# Substitutions in a minibinder against a MazG domain

The target is the bacterial NTP pyrophosphohydrolase MazG putative catalytic core domain-containing protein.

Target sequence: MKKFDSNYKLLEDMYRDGYFPNFLVDKVKNLVQEVITLLETGERDLENIQRKFDEMTLAINDLEEEFEENDSELETAARESIGETVAYILEWFDIDIDVETAISEREW

Starting binder: MSKSERRRRRYERDREGFLAAVERYRAARRAAAETGREEEVRELFRRRASWYGPFPEAFLEVLAADQ

Here is the predicted structure of the unmutated complex.
Amino acid sequence: MKKFDSNYKLLEDMYRDGYFPNFLVDKVKNLVQEVITLLETGERDLENIQRKFDEMTLAINDLEEEFEENDSELETAARESIGETVAYILEWFDIDIDVETAISEREW
Amino acid sequence: MSKSERRRRRYERDREGFLAAVERYRAARRAAAETGREEEVRELFRRRASWYGPFPEAFLEVLAADQ
Repeated sequence: MKKFDSNYKLLEDMYRDGYFPNFLVDKVKNLVQEVITLLETGERDLENIQRKFDEMTLAINDLEEEFEENDSELETAARESIGETVAYILEWFDIDIDVETAISEREW
Repeated sequence: MSKSERRRRRYERDREGFLAAVERYRAARRAAAETGREEEVRELFRRRASWYGPFPEAFLEVLAADQ
């Protein structure tokens, strides 16, 4: 059972950017963490992993309204931060899924 | 903040992000030239073009012009 990199800071660029309210970035981080938690159990079936990424991504879609209500939005910087975080997770666990496929359900 | 102010702010952030991404691509391509890996860098950025601004086609045009 492989544990995720304890030194990697999830969504660091979003936290550093005052455009994104920290409490909303926390919600995105918690959703990303749910995928990490699955992979730490040893799950390696690509279909199950893709379903878990779909759940994460659809839940992030649902947060878009909350970002908007707080004078924010999931845009280029958010796409980069989330995409880079997902890419790191995929590489760390050696999962053969392209990042754009993993987050293909995004509406942002 | 008004609706029009929110749209303008998003546009400015997306435009700034696009321009920064072009600079990152060009820097990564130059670094990759030292080991002949320019095409790997170009393909990576091509797959992620939709991250860079409101019109991913504009980023794809940057990559195509760079062949």

Every structure and effect described here comes from computational prediction rather than measurement.

## 1. Leu63→Ile

The Leu63→Ile mutant outperforms the starting binder in silico and becomes the baseline, the design against which later mutants are compared. Neither side chain, in the binder's third helix, keeps a steady contact with the target, so the interface offers no explanation.

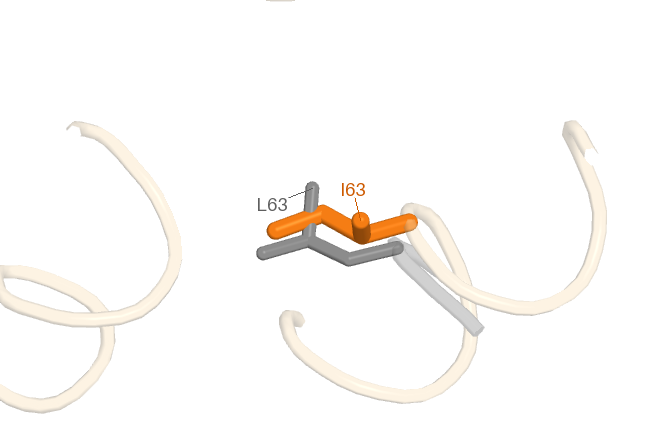
Leu63→Ile has no target residue near enough to draw; close-ups show old side chains in gray, new ones in orange and target residues in blue. Dashes in these pictures mark polar contacts in a single prediction; some don't hold up in repeat predictions, and the text doesn't count them.

## 2. Arg10→Asn + Gly17→Lys + Phe18→His + Arg48→Met

With these substitutions, predicted affinity decreases sharply, and the baseline stays. The mutant cannot be placed reliably on the target. Binder Arg10, in the first helix, forms a salt bridge with target Glu73 that neutral asparagine cannot make. The other replaced residues only graze the target, but no single culprit can be identified.

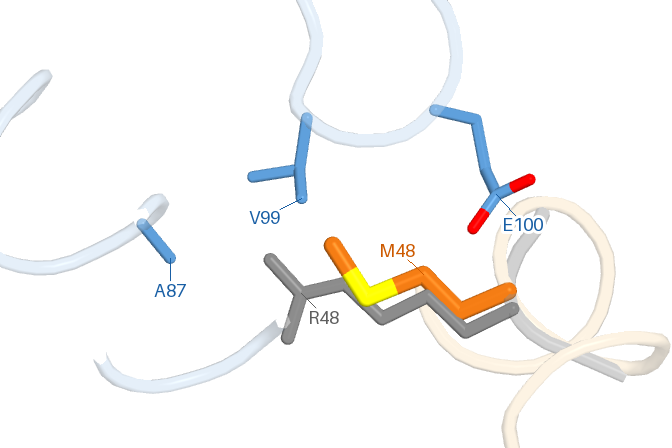
Arg48→Met is overlaid on the baseline complex beside target Ala87, Val99 and Glu100.

## 3. Ser50→Tyr

Ser50→Tyr is predicted to be very harmful and is dropped. In the second helix, serine hydrogen-bonds to target Arg106 and, through its backbone, to Arg79; tyrosine merely brushes both. The salt bridge from binder Asp14 to target Arg79 also disappears, suggesting that the bulky ring disturbs the surrounding fit.

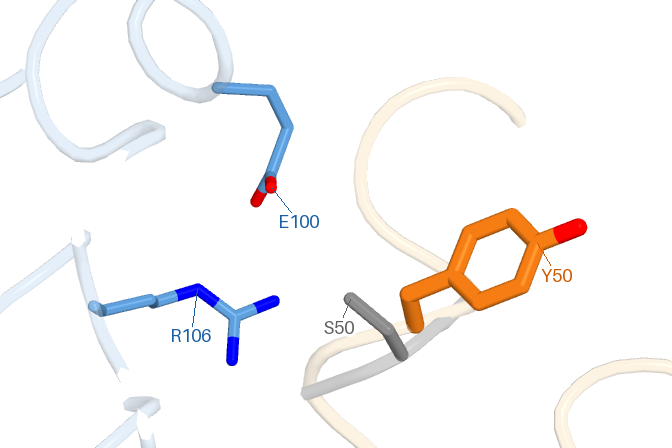
Ser50→Tyr is shown with target Glu100 and Arg106.

## 4. Gly17→Asn

This mutant underperforms in silico and is discarded. Where glycine hardly reaches the target, asparagine rests against its Thr76 and hydrogen-bonds to its Glu75. However, binder Asp14 loses its bonds to target Arg79 and the Thr76 backbone, so the new contacts may cost more than they supply.

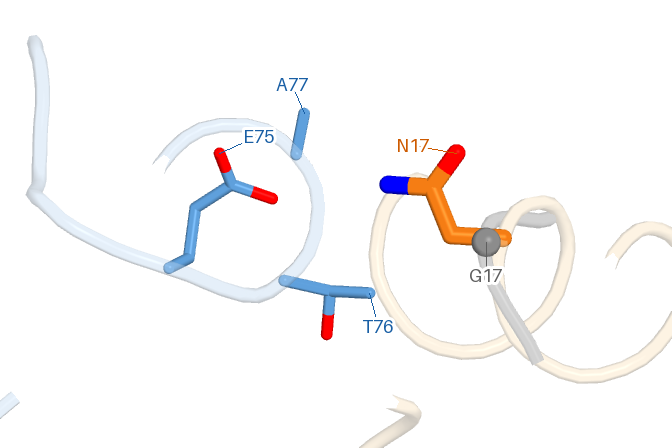
Gly17→Asn is shown with target Glu75, Thr76 and Ala77.

## 5. Tyr11→Glu + Asp14→Glu + Gly17→Ala + Ala58→Pro

The combination yields a predicted gain and becomes the baseline. Binder Ala17 sets a methyl group against target Thr76, and alanine generally suits a helix better than glycine. Binder Glu14 keeps a hydrogen bond to Thr76 but gives up the salt bridge with target Arg79, which now bonds to the backbone of binder Gly53. Positions 11 and 58 make no steady target contact. Credit belongs to the set as a whole.

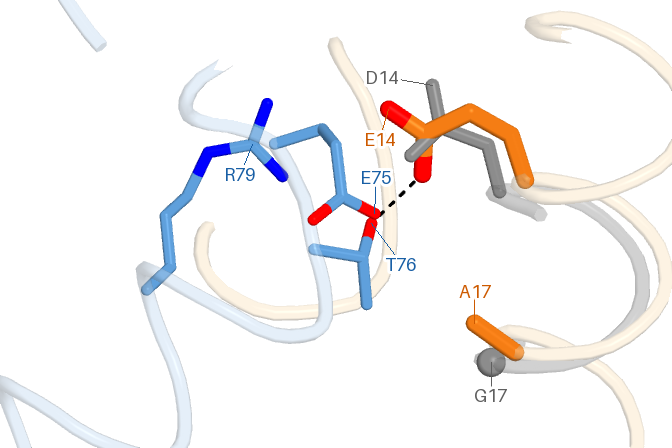
Asp14→Glu and Gly17→Ala are shown with target Glu75, Thr76 and Arg79.

## 6. Arg13→Met + Arg48→Val

A large predicted loss rules out this pair, and no dependable binding arrangement emerges. Binder Arg13 forms salt bridges with target Asp17 and Glu75 and lies against Tyr19, whereas Arg48 is peripheral. Methionine offers little to those carboxylates, making it the likelier cause, although neither substitution is tested alone.

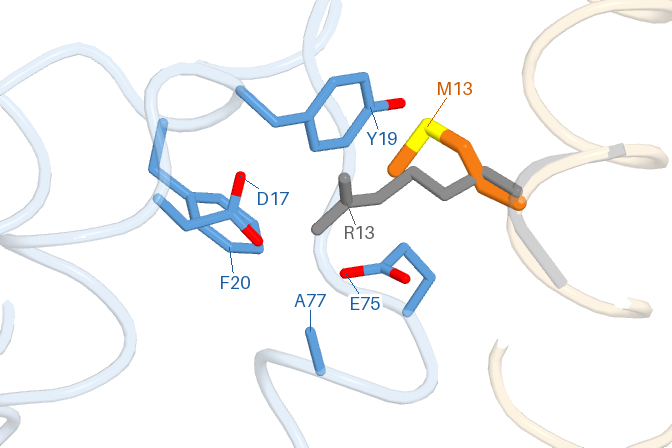
Arg13→Met is overlaid on the baseline complex among target Asp17, Tyr19, Phe20, Glu75 and Ala77.

## 7. Arg13→Ser + Arg24→Lys + Tyr52→Arg + Pro54→Ile

This mutant underperforms badly in silico and is set aside, its position on the target uncertain. Serine is probably too short to replace the contacts of binder Arg13. Both binder partners of target Glu80, the salt-bridging Arg24 and the loop residue Tyr52, also change, as does a proline that may shape that loop.

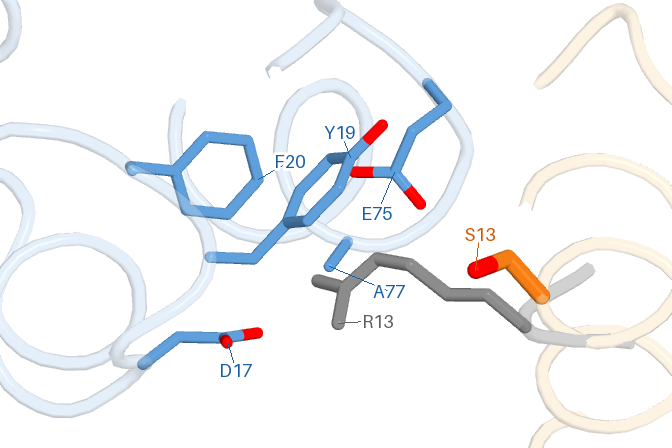
Arg13→Ser is overlaid on the baseline complex among target Asp17, Tyr19, Phe20, Glu75 and Ala77.

## 8. Lys3→Glu + Ala17→Gly + Ala28→Glu + Pro56→Arg

Together these substitutions are predicted to be harmless but no real improvement, so the baseline is retained. Binder positions 3, 28 and 56 have no steady target contacts. Glycine at 17 largely withdraws from target Thr76, and binder Gly53 loses its backbone bonds, while new hydrogen bonds from binder Glu14 and Ser50 may compensate. Ala17 therefore appears dispensable in this setting.

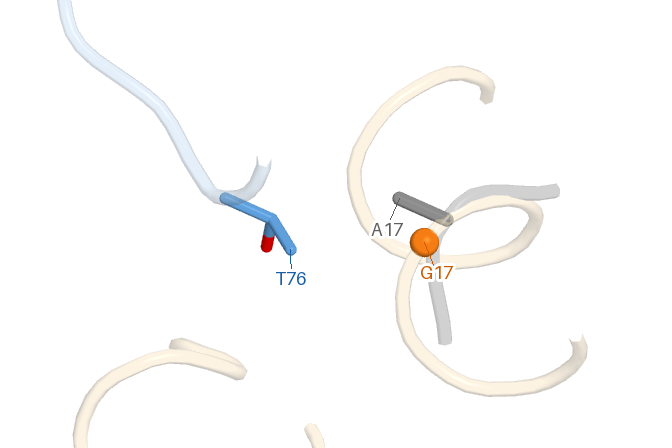
Ala17→Gly is shown with target Thr76.

## 9. Ser50→Gln + Tyr52→Trp

Predicted affinity decreases steeply for this pair, which is rejected and gives no trustworthy complex. Larger side chains replace both the serine that bonds to target Arg106 and the tyrosine that lies against target Glu80. As with Ser50→Tyr, crowding is plausible.

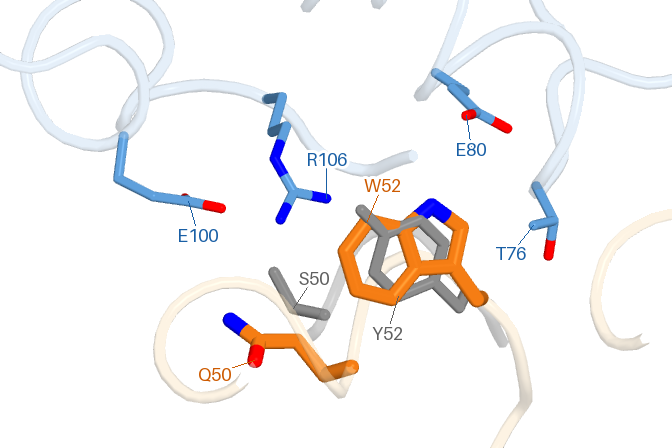
Ser50→Gln and Tyr52→Trp are shown with target Thr76, Glu80, Glu100 and Arg106.

## 10. Glu14→Asp + Arg37→Glu + Trp51→Phe + Pro56→Phe

The result is a major predicted loss, with no credible binding mode, and the baseline stands. Binder Trp51, at the end of the second helix, nestles against target Glu80, Gly83 and Val99 and hydrogen-bonds to Glu100. Phenylalanine is smaller and lacks the indole NH. It is the main suspect, since Asp14 is tolerated in earlier designs and positions 37 and 56 lack steady target contacts.

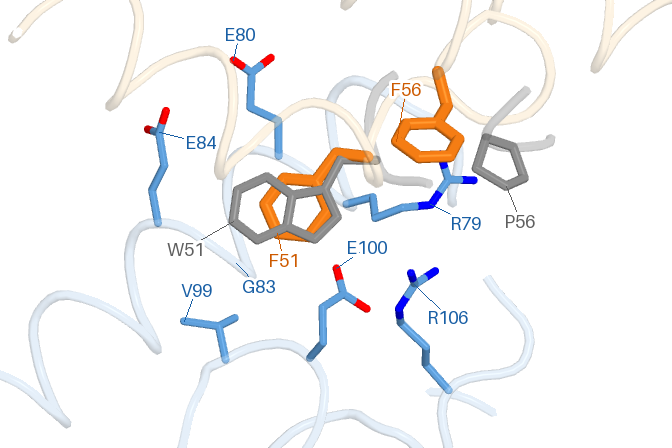
Trp51→Phe and Pro56→Phe are shown with nearby target residues, including Glu80, Gly83, Val99 and Glu100.

## 11. Phe59→Leu

Phe59→Leu is predicted to be severely harmful and is not kept. The complex becomes uncertain even though this third-helix phenylalanine has no steady target contact. The ring may support the binder's own fold, but the interface contacts cannot establish that.

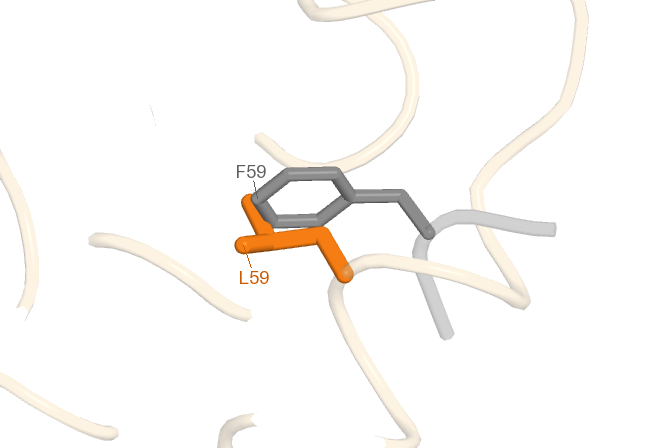
Phe59→Leu is shown with no target residue close enough to draw.

## 12. Arg6→Lys + Arg13→His

Predicted affinity increases with this pair, which becomes the baseline. Binder Arg6 only skims target Asp71, whereas lysine lies against it and hydrogen-bonds to the Glu68 backbone. Binder His13 trades the arginine's salt bridges for a hydrogen bond to target Asp17 and close contact with Asp17, Tyr19 and Phe20. A polar ring seems to suit this acidic and aromatic patch, so a full positive charge may be unnecessary. Binder Arg9, Glu14 and Ala17 also gain contacts, and the shares of the two substitutions remain unresolved.

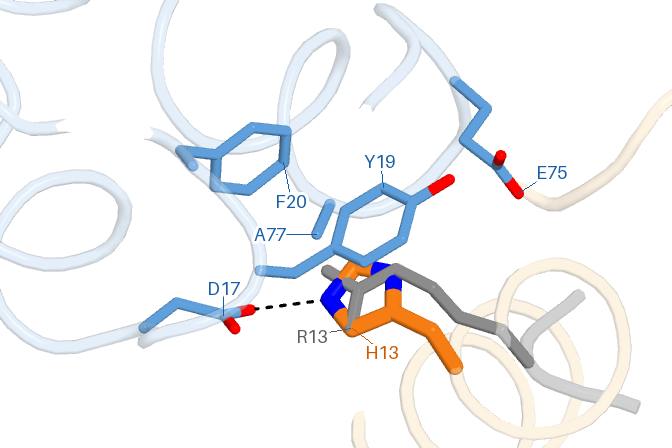
Arg13→His is shown with target Asp17, Tyr19, Phe20, Glu75 and Ala77.

## 13. Ala21→Tyr

This mutant falls far below the baseline in predicted affinity and is dropped. From the first helix, tyrosine presses against target Glu80, which alanine scarcely reaches. Meanwhile binder Trp51 loses its backbone bond to target Thr76 and its packing with Glu100. The added bulk probably unsettles the tryptophan.

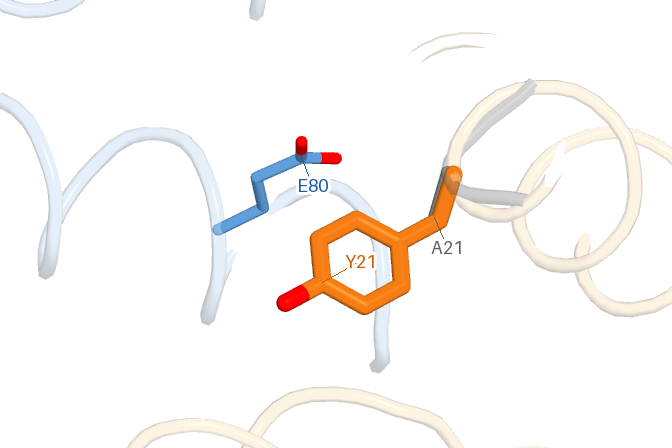
Ala21→Tyr is shown with target Glu80.

## 14. Met1→Glu + Glu14→Phe + Arg48→Ala + Gly53→Glu

These substitutions are predicted to be highly harmful and are abandoned; the binder finds no convincing placement. Phenylalanine cannot reproduce the side-chain hydrogen bonding of Glu14 to target Thr76. Glutamate at 53 may distort the loop backbone that bonds to target Thr76 and Arg79, and at position 1 it brings like charge toward target Asp71. Any of these could contribute.

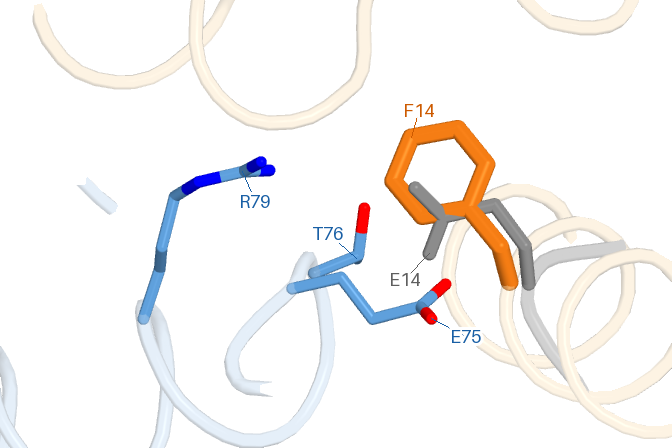
Glu14→Phe is overlaid on the baseline complex beside target Glu75, Thr76 and Arg79.

## 15. Arg9→Gln + Glu14→Ser + Arg24→Ala + Arg47→Lys

The mutant underperforms by a wide margin in silico, leaving the baseline unchanged. Salt bridges from binder Arg24 to target Glu80 and from binder Arg47 to target Asp98 vanish, even though lysine keeps the charge. Binder Gln9 still meets target Tyr19, and Ser14 still bonds to Thr76, but both lose hydrogen bonds to the target backbone. The damage plausibly accumulates across these sites.

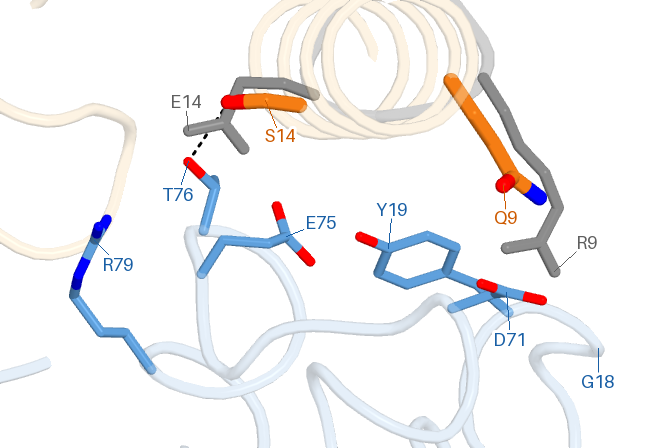
Glu14→Ser and Arg9→Gln are shown with nearby target residues, including Tyr19, Asp71, Glu75 and Thr76.

## 16. Glu14→Arg + Trp51→Tyr

A heavy predicted loss follows, without a reliable complex, and the pair is discarded. Arginine would remove the like-charge pairing of binder Glu14 with target Glu75, but could repel target Arg79. Tyrosine probably fills the Trp51 site less well and places its hydrogen-bond donor differently. Either change could be responsible.

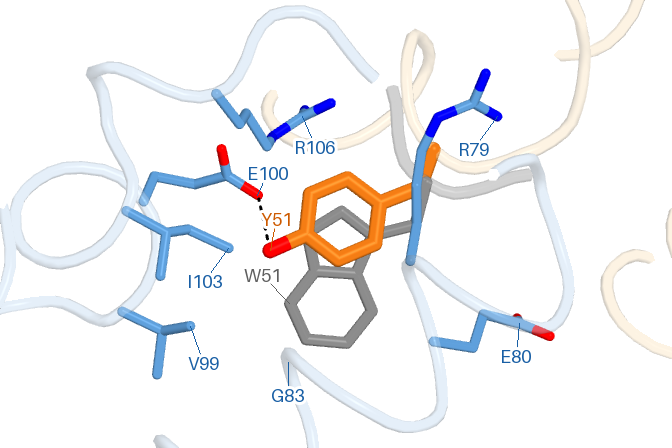
Trp51→Tyr is shown with nearby target residues, including Arg79, Glu80, Gly83, Val99 and Glu100.

## 17. Arg48→Met + Tyr52→Lys

Predicted affinity decreases greatly, and the baseline is kept. Binder Tyr52 lies against target Glu80, and although lysine complements that charge, the mutant's placement is doubtful. The ring may matter more than charge, but Arg48, which just grazes target Ala87 and Val99, could also have a structural role.

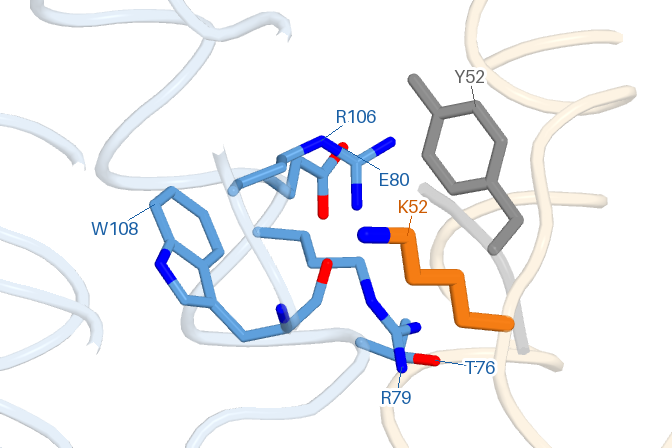
Tyr52→Lys is overlaid on the baseline complex beside target Thr76, Arg79, Glu80, Arg106 and Trp108.

## The final design and the target's preferences

Mutant 12 is the best overall, with a confidently modelled interface and a large predicted gain over the start. It carries Arg6→Lys + Tyr11→Glu + Arg13→His + Asp14→Glu + Gly17→Ala + Ala58→Pro + Leu63→Ile.

Final binder: MSKSEKRRRREEHEREAFLAAVERYRAARRAAAETGREEEVRELFRRRASWYGPFPEPFLEVIAADQ

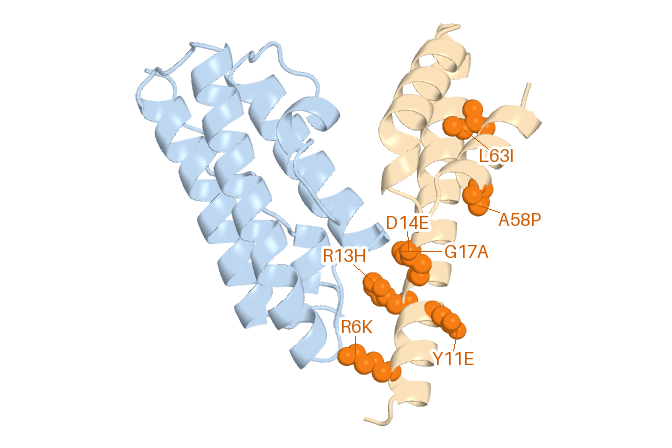
The final complex shows the target in pale blue and the binder in pale orange, with side chains that differ from the start as orange spheres.

The predictions favor a binder that meets this largely acidic surface with its first helix and with the end of its second helix and the adjoining loop. In the first helix, they favor Lys6, Arg9, Arg10 and Arg24 opposite target carboxylates and backbone, histidine at 13 against target Asp17, Tyr19 and Phe20, and an acidic hydrogen-bonding residue at 14 for target Thr76. Small side chains suit binder positions 17 and 21.

Further along, they favor Arg47 for target Asp98, a small serine at 50 for target Arg106, and tryptophan at 51 against the target's Arg79–Gly83 stretch, Val99 and Glu100. Tyr52 and Gly53 complete this patch. Many of these preferences rest on combined substitutions and remain tentative. The predictions argue most directly against adding bulk at binder positions 21 or 50, placing asparagine at 17, or shrinking Phe59 to leucine, even though it makes no steady contact with the target.